Editing an antibody Fv against NifZ

The target is nitrogen fixation protein NifZ from Alteromonas: MSKQGRMMKYMGLPSSRKKVFKVGDAVRPIPGARTLTEPTILDGKSYGKVAIVFERIIHVDDDLNGRIHLAPEDLILITAAEDQ

The starting Fv, with heavy (HC) and light (LC) chains each numbered sequentially: VH: EVQLLESGGGLVQPGGSLRLSCAASGFTYSSPRASWVRQAPGKGLEWVSSIRTILDEAYYADSVKGRFTISRDNSKNTLYLQMNSLRAEDTAVYYCARYVYDPDNPNNFYMVWGQGTTVTVSS VL: QAVLTQPASLSASPGASASLTCTLRSGISVGNDKIYWYQQKPGSPPQYLLRYYTDSYKQQGSGVPSRFSGSKDASANAGILLISGLQSEDEADYYCMIYDDDDEVFGGGTKLTVL

All structures and binding effects here come from computation, not measurement.

Round 1. HC Pro32 rests against target Asp63, HC Leu55 against target Tyr47 and Ile78, and HC Tyr101 against target Asp61. Does HC Pro32Tyr + Leu55Ile + Tyr101Phe make the association less stable?

Prediction: No, it becomes far more stable, and this variant is now the baseline. HC Tyr32 reaches target Lys49, HC Ile55 keeps only target Tyr47, and HC Phe101 stays on target Asp61. HC Glu57 loses its hydrogen bond to target Tyr47. The added ring may cover more surface, but the edits' effects cannot be separated here.

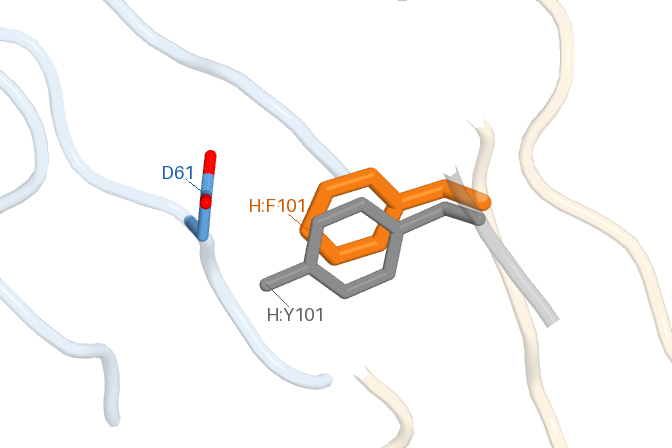
HC Tyr101Phe beside target Asp61, with the old side chain gray, the new one orange and the target blue. Here and below, any dashes link polar atoms that lie close in one sampled model; the discussion ignores those that don't recur across predictions.

Round 2. HC Phe109 lies against target Leu64 and Gly66. What's the verdict on HC Phe109Ile?

Prediction: Favourable. Binding improves, and the edit is kept. The isoleucine contacts target Asp63 and Gly66, and a hydrogen bond forms between the backbones of HC Pro106 and target Arg67. A smaller side chain may let the CDR-H3 loop settle differently.

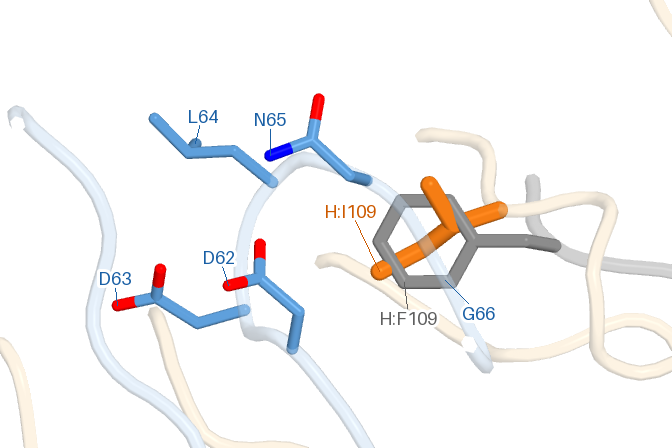
HC Phe109Ile with target residues Asp62 through Gly66.

Round 3. HC Pro106 touches target Arg67 and bonds to its backbone, while HC Ile109 meets target Asp63 and Gly66. Suppose HC Pro106Ala + Ile109Phe were present. Would this be a poorer binder?

Prediction: No, a better one, which becomes the baseline. HC Ala106 touches target Arg67 without the bond, and HC Phe109 covers target Leu64 and Asn65. HC Tyr32 gains contact with target Asp63, the LC Asn32 backbone bonds to target Lys45, and LC Lys34 forms a salt bridge with target Asp43. Only Pro106Ala separates this design from that of round 1, so alanine appears helpful, perhaps by relaxing the loop.

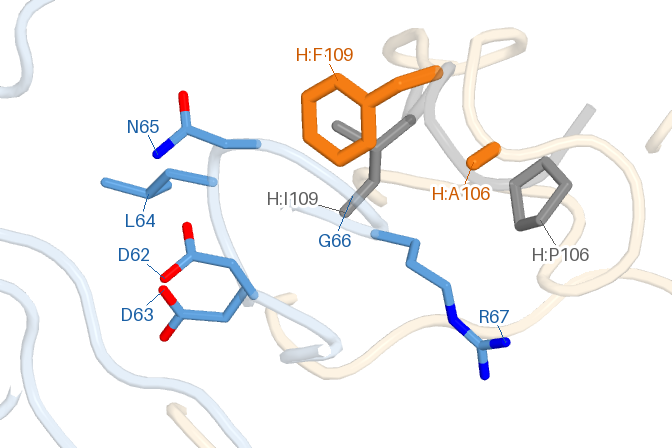
HC Pro106Ala + Ile109Phe with target residues Asp62 through Arg67.

Round 4. HC Tyr32 contacts target Asp63, and HC Tyr99 contacts target Leu64. Would swapping the baseline for HC Tyr32Pro + Tyr99Glu improve our hit?

Prediction: No, a large setback, so the baseline stays. The binder shifts, with HC Pro32 on target Asp63 and HC Glu99 just grazing it. Losing both rings and bringing like charges together could each contribute.

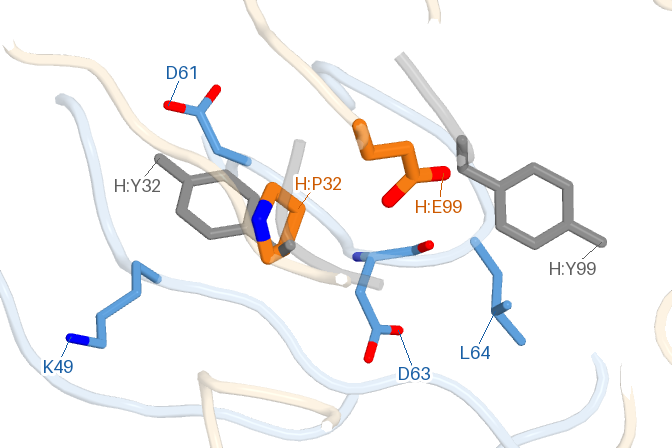
HC Tyr32Pro + Tyr99Glu near target Lys49, Asp61, Asp63 and Leu64.

Round 5. LC Tyr57, in CDR-L2, spans target Thr40, Leu42, Asp43 and Asn65, hydrogen bonding to the last. How does LC Tyr57Leu alter the interaction?

Prediction: It is greatly diminished, and the edit is dropped. Leucine touches only target Thr40 and Asn65, with no hydrogen bond. This partly polar patch probably suits a broad ring with a hydroxyl.

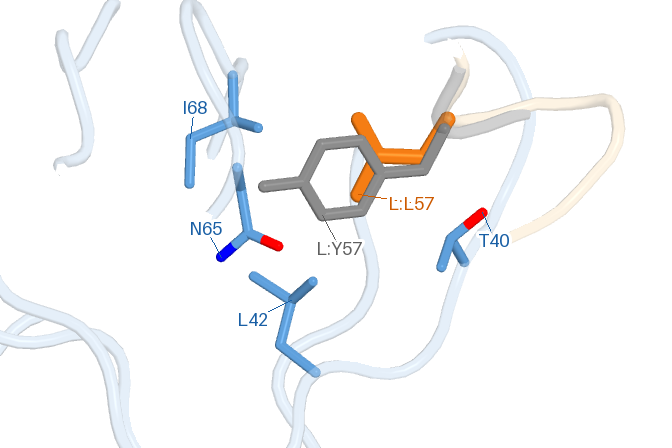
LC Tyr57Leu among target Thr40, Leu42, Asn65 and Ile68.

Round 6. HC Tyr32 sits on target Asp63, and LC Tyr57 covers the patch just described. If the binder carried HC Tyr32Pro + LC Tyr57Asp, would binding get stronger?

Prediction: No, it would weaken sharply, and neither edit is kept. HC Pro32 still meets target Asp63, but LC Asp57 offers only a hydrogen bond to target Thr40. Reduced coverage is a likely cost, though either edit could be responsible.

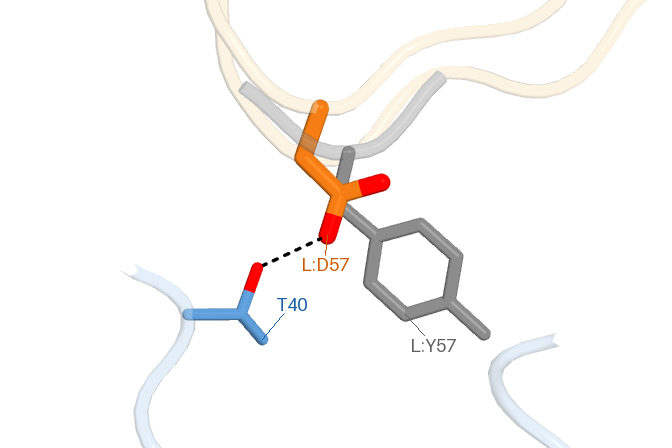
LC Tyr57Asp beside target Thr40.

Round 7. HC Phe101 contacts target Asp61 and Gly66, and HC Ala106 contacts target Arg67. Does HC Phe101Ser + Ala106Tyr make the association less stable?

Prediction: Yes, it becomes less stable, so the baseline holds. In a shifted pose, HC Tyr106 reaches target Arg67 and His69, while HC Ser101 only brushes target Asp61 and Arg67. The new ring may not make up for the one removed.

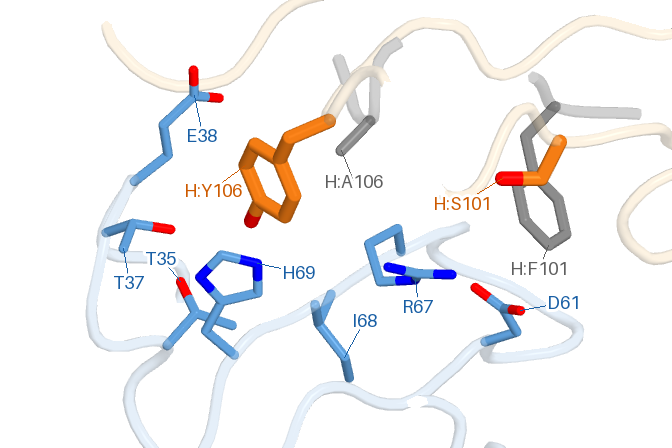
HC Phe101Ser + Ala106Tyr with target residues including Asp61, Arg67 and His69.

Round 8. HC Tyr99, in CDR-H3, leans on target Leu64. What's the verdict on HC Tyr99Leu?

Prediction: Unfavourable, with much weaker binding, and the edit is discarded. The leucine meets target Asp63 instead, and the salt bridge from LC Lys34 to target Asp43 disappears. Hydrophobicity alone seems insufficient without tyrosine's reach and shape.

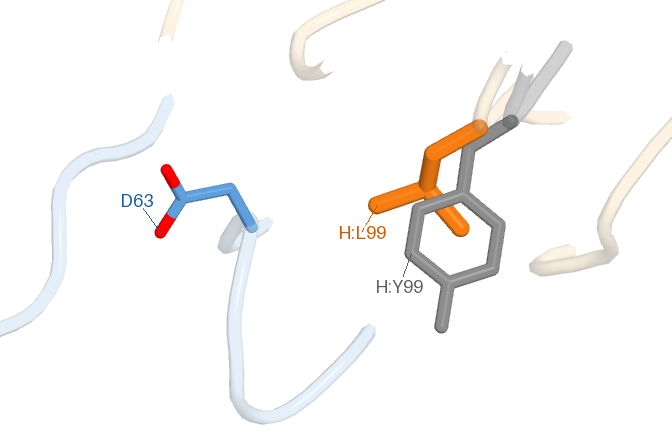
HC Tyr99Leu beside target Asp63.

Round 9. HC Ile54, in CDR-H2, nestles against target Ala26, Tyr47, Gly48 and Lys49. Framework residue LC Arg51 hydrogen bonds to the target's Asn65 and Leu64 backbone. With HC Ile54His + LC Arg51His, would this be a poorer binder?

Prediction: Yes, a far poorer one, and the baseline stays. No reliable binding pose emerges, so there are no new contacts to explain the loss. Histidine may replace neither isoleucine's nonpolar fit nor arginine's length.

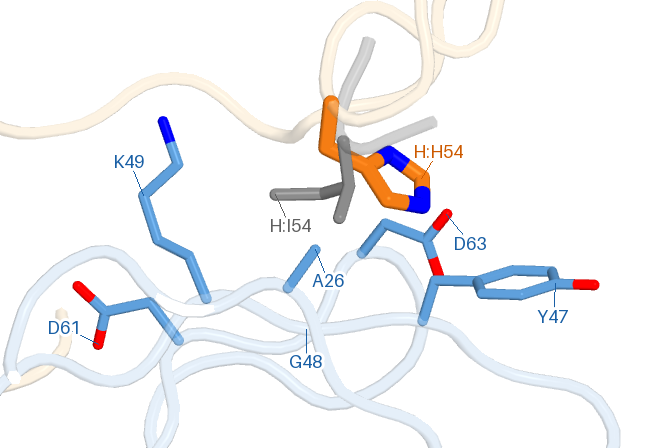
HC Ile54His overlaid on the baseline pose, near target Ala26, Tyr47, Gly48 and Lys49.

Round 10. LC Ser56 touches target Ile41 and pairs with it backbone to backbone, while LC Tyr57 covers its patch and bonds to target Asn65. Would moving to LC Ser56Lys + Tyr57Phe improve our hit?

Prediction: No, a major setback, and both edits are dropped. LC Lys56 merely skims target Glu38 and Pro39, and LC Phe57 contacts target Thr40, Asn65 and Ile68. Both positions lose their hydrogen bonds, and either loss may matter.

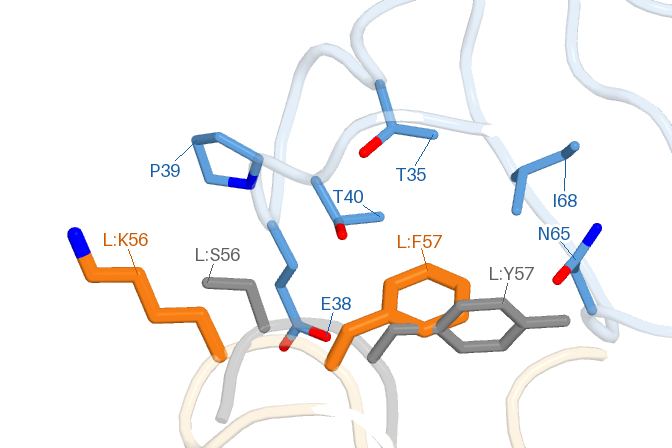
LC Ser56Lys + Tyr57Phe near target Glu38, Pro39, Thr40, Asn65 and Ile68.

Round 11. HC Glu57 has no lasting target contact in the baseline. How does HC Glu57Gln alter the interaction?

Prediction: It leaves the interaction about the same, and the baseline is retained. Glutamine finds no regular partner either, which probably explains why removing the charge matters little.

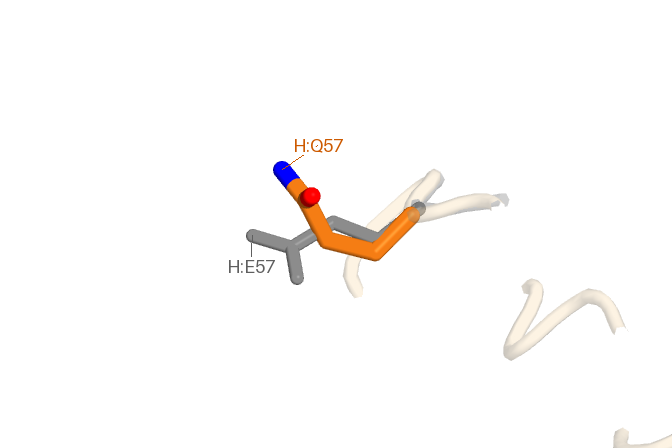
HC Glu57Gln, with no target residue close enough to draw.

Round 12. HC Arg52 forms a salt bridge with target Asp63, lies against target Tyr47 and bonds to the target's Lys45 backbone. Target Asp43 pairs with LC Lys34 and touches LC Tyr53. If the binder carried HC Arg52Asn + LC Lys34Leu + LC Tyr53Trp, would binding get stronger?

Prediction: No, it would weaken, so the edits are set aside. HC Asn52 hydrogen bonds to target Asp63, LC Leu34 hardly reaches target Asp43, and LC Trp53 covers target Leu42 and Asp43. The lost salt bridges probably hurt, though a new one from HC Arg33 to target Asp63 may partly compensate.

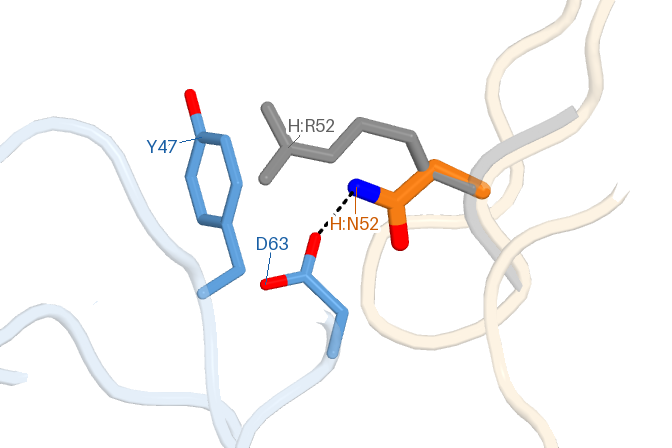
HC Arg52Asn beside target Tyr47 and Asp63.

Round 13. HC Arg52 engages target Lys45, Tyr47 and Asp63, while LC Arg51 bonds to target Leu64 and Asn65. Does HC Arg52His + LC Arg51Asn make the association less stable?

Prediction: Yes, much less stable, and the baseline stands. HC His52 only grazes target Tyr47, and LC Asn51 has no consistent contact. HC Arg33 again pairs with target Asp63, but apparently cannot replace both long hydrogen bond donors.

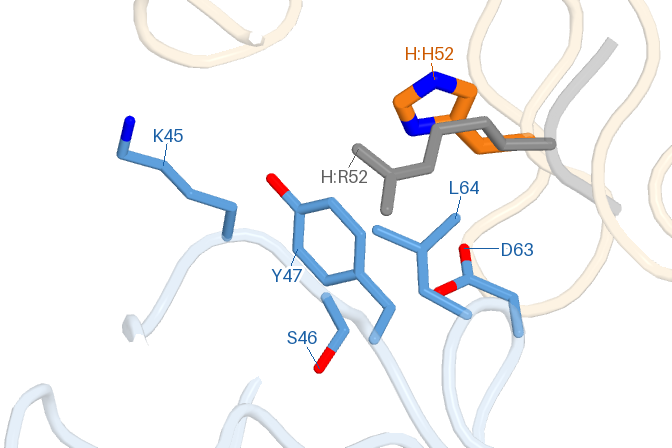
HC Arg52His near target Lys45, Tyr47 and Asp63.

Round 14. HC Pro103, in CDR-H3, makes only glancing contact with target Arg67. What's the verdict on HC Pro103Gln?

Prediction: Unfavourable, with far weaker binding, so proline stays. Glutamine makes no sustained contact, and hydrogen bonds vanish from LC Asn32 to target Lys45 and from LC Arg51 to target Leu64. Proline's own contact does not explain this, but its rigidity may shape the loop.

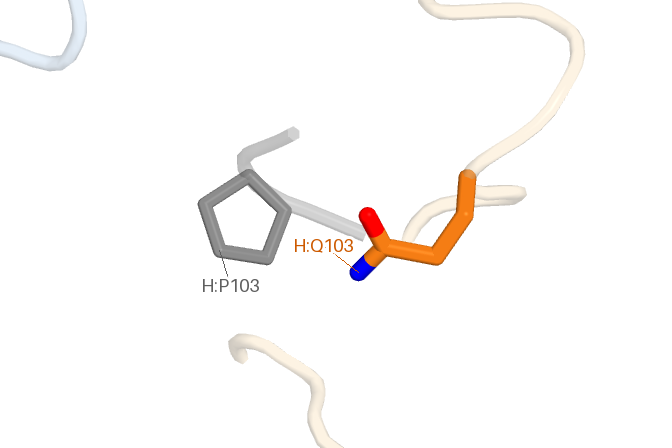
HC Pro103Gln, with no target residue near enough to show.

Round 15. LC Tyr57 lies across target Thr40, Leu42, Asp43 and Asn65. Suppose LC Tyr57Arg were present. Would this be a poorer binder?

Prediction: Yes, a much poorer one, and the edit is not kept. Arginine bonds to the target's Asn65 backbone but gives up the broad contact. Hydrogen bonding alone seems no substitute for the ring.

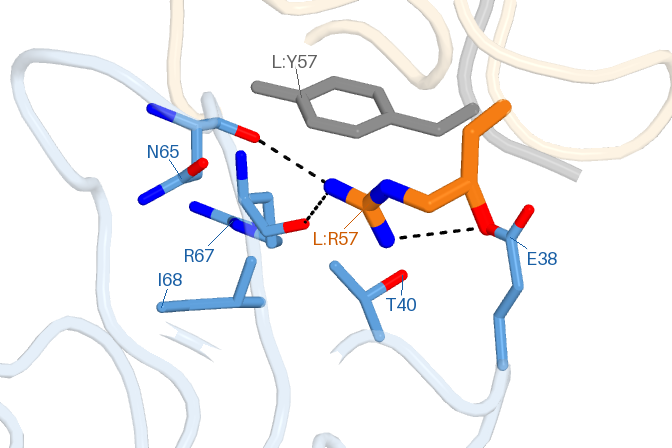
LC Tyr57Arg among target Glu38, Thr40, Asn65, Arg67 and Ile68.

Round 16. HC Tyr32, in CDR-H1, rests on target Asp63. Would swapping the baseline for HC Tyr32Pro alone improve our hit?

Prediction: No, a large setback, so tyrosine remains. Proline touches the same residue, yet LC contacts with target Asp43, Lys45 and Asn65 are lost. Tyrosine may help seat the whole Fv, which suggests it contributed in round 1.

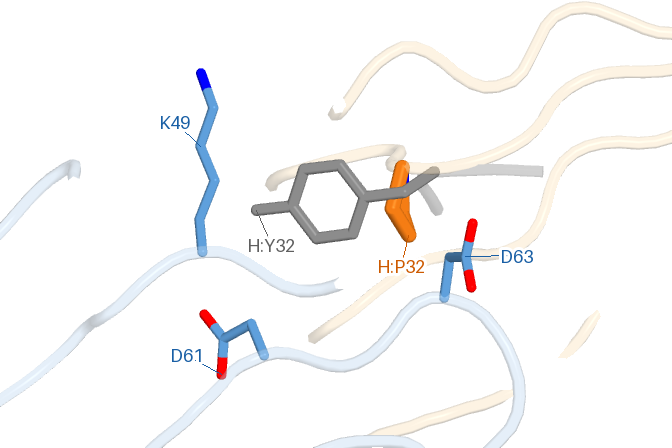
HC Tyr32Pro near target Lys49, Asp61 and Asp63.

Round 17. HC Tyr99 contacts target Leu64. How does HC Tyr99Gln alter the interaction?

Prediction: It is strongly diminished, and the baseline is unchanged. Glutamine bonds to the target's Asp63 backbone but, like glutamate and leucine here, loses target Leu64. Contact between the ring and that nonpolar side chain probably matters more.

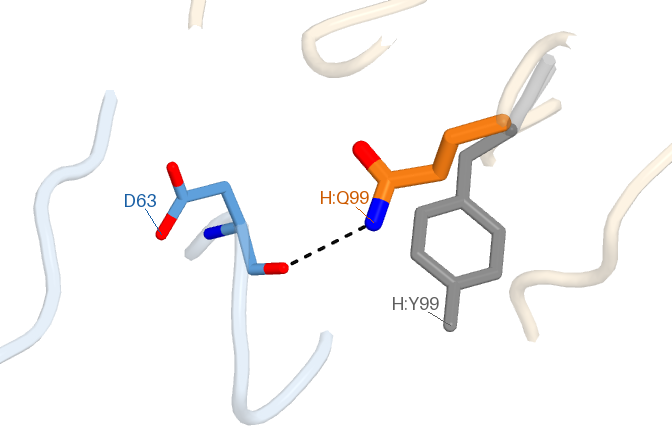
HC Tyr99Gln beside target Asp63.

The best design comes from round 3 and is predicted to bind far better than the start. Its net edits are HC Pro32Tyr + Leu55Ile + Tyr101Phe + Pro106Ala: VH: EVQLLESGGGLVQPGGSLRLSCAASGFTYSSYRASWVRQAPGKGLEWVSSIRTIIDEAYYADSVKGRFTISRDNSKNTLYLQMNSLRAEDTAVYYCARYVFDPDNANNFYMVWGQGTTVTVSS VL: QAVLTQPASLSASPGASASLTCTLRSGISVGNDKIYWYQQKPGSPPQYLLRYYTDSYKQQGSGVPSRFSGSKDASANAGILLISGLQSEDEADYYCMIYDDDDEVFGGGTKLTVL

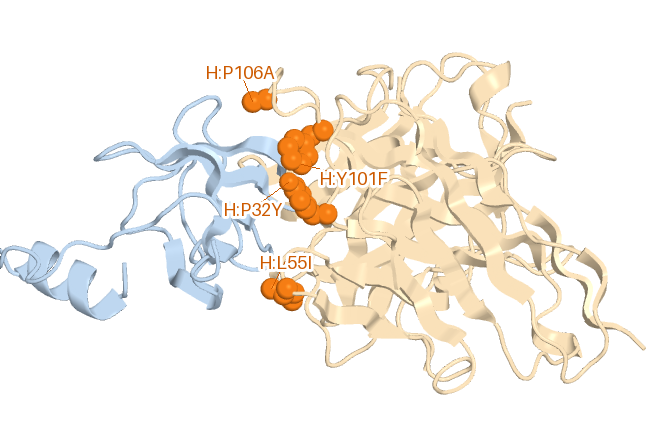
The final complex, with the target pale blue, the binder pale orange and side chains that differ from the start as orange spheres.

Against NifZ, the predictions favour aromatic rings and long basic side chains around target residues 40 to 49 and 61 to 67. Single edits most clearly support tyrosine at HC 32 by target Asp63, at HC 99 on target Leu64, and at LC 57 by target Asn65, along with proline at HC 103. Combined edits suggest, less firmly, keeping HC Arg52 and LC Lys34 for target Asp63 and Asp43, LC Arg51 and Ser56 for hydrogen bonds, and HC Ile54 and Phe101 for nonpolar contact.

The predictions also prefer alanine to proline at HC 106, and tolerate phenylalanine or isoleucine at HC 109 and glutamine at HC 57. They disfavour replacing the key tyrosines, shortening the basic side chains, or treating HC Pro103 as expendable because it makes so little contact.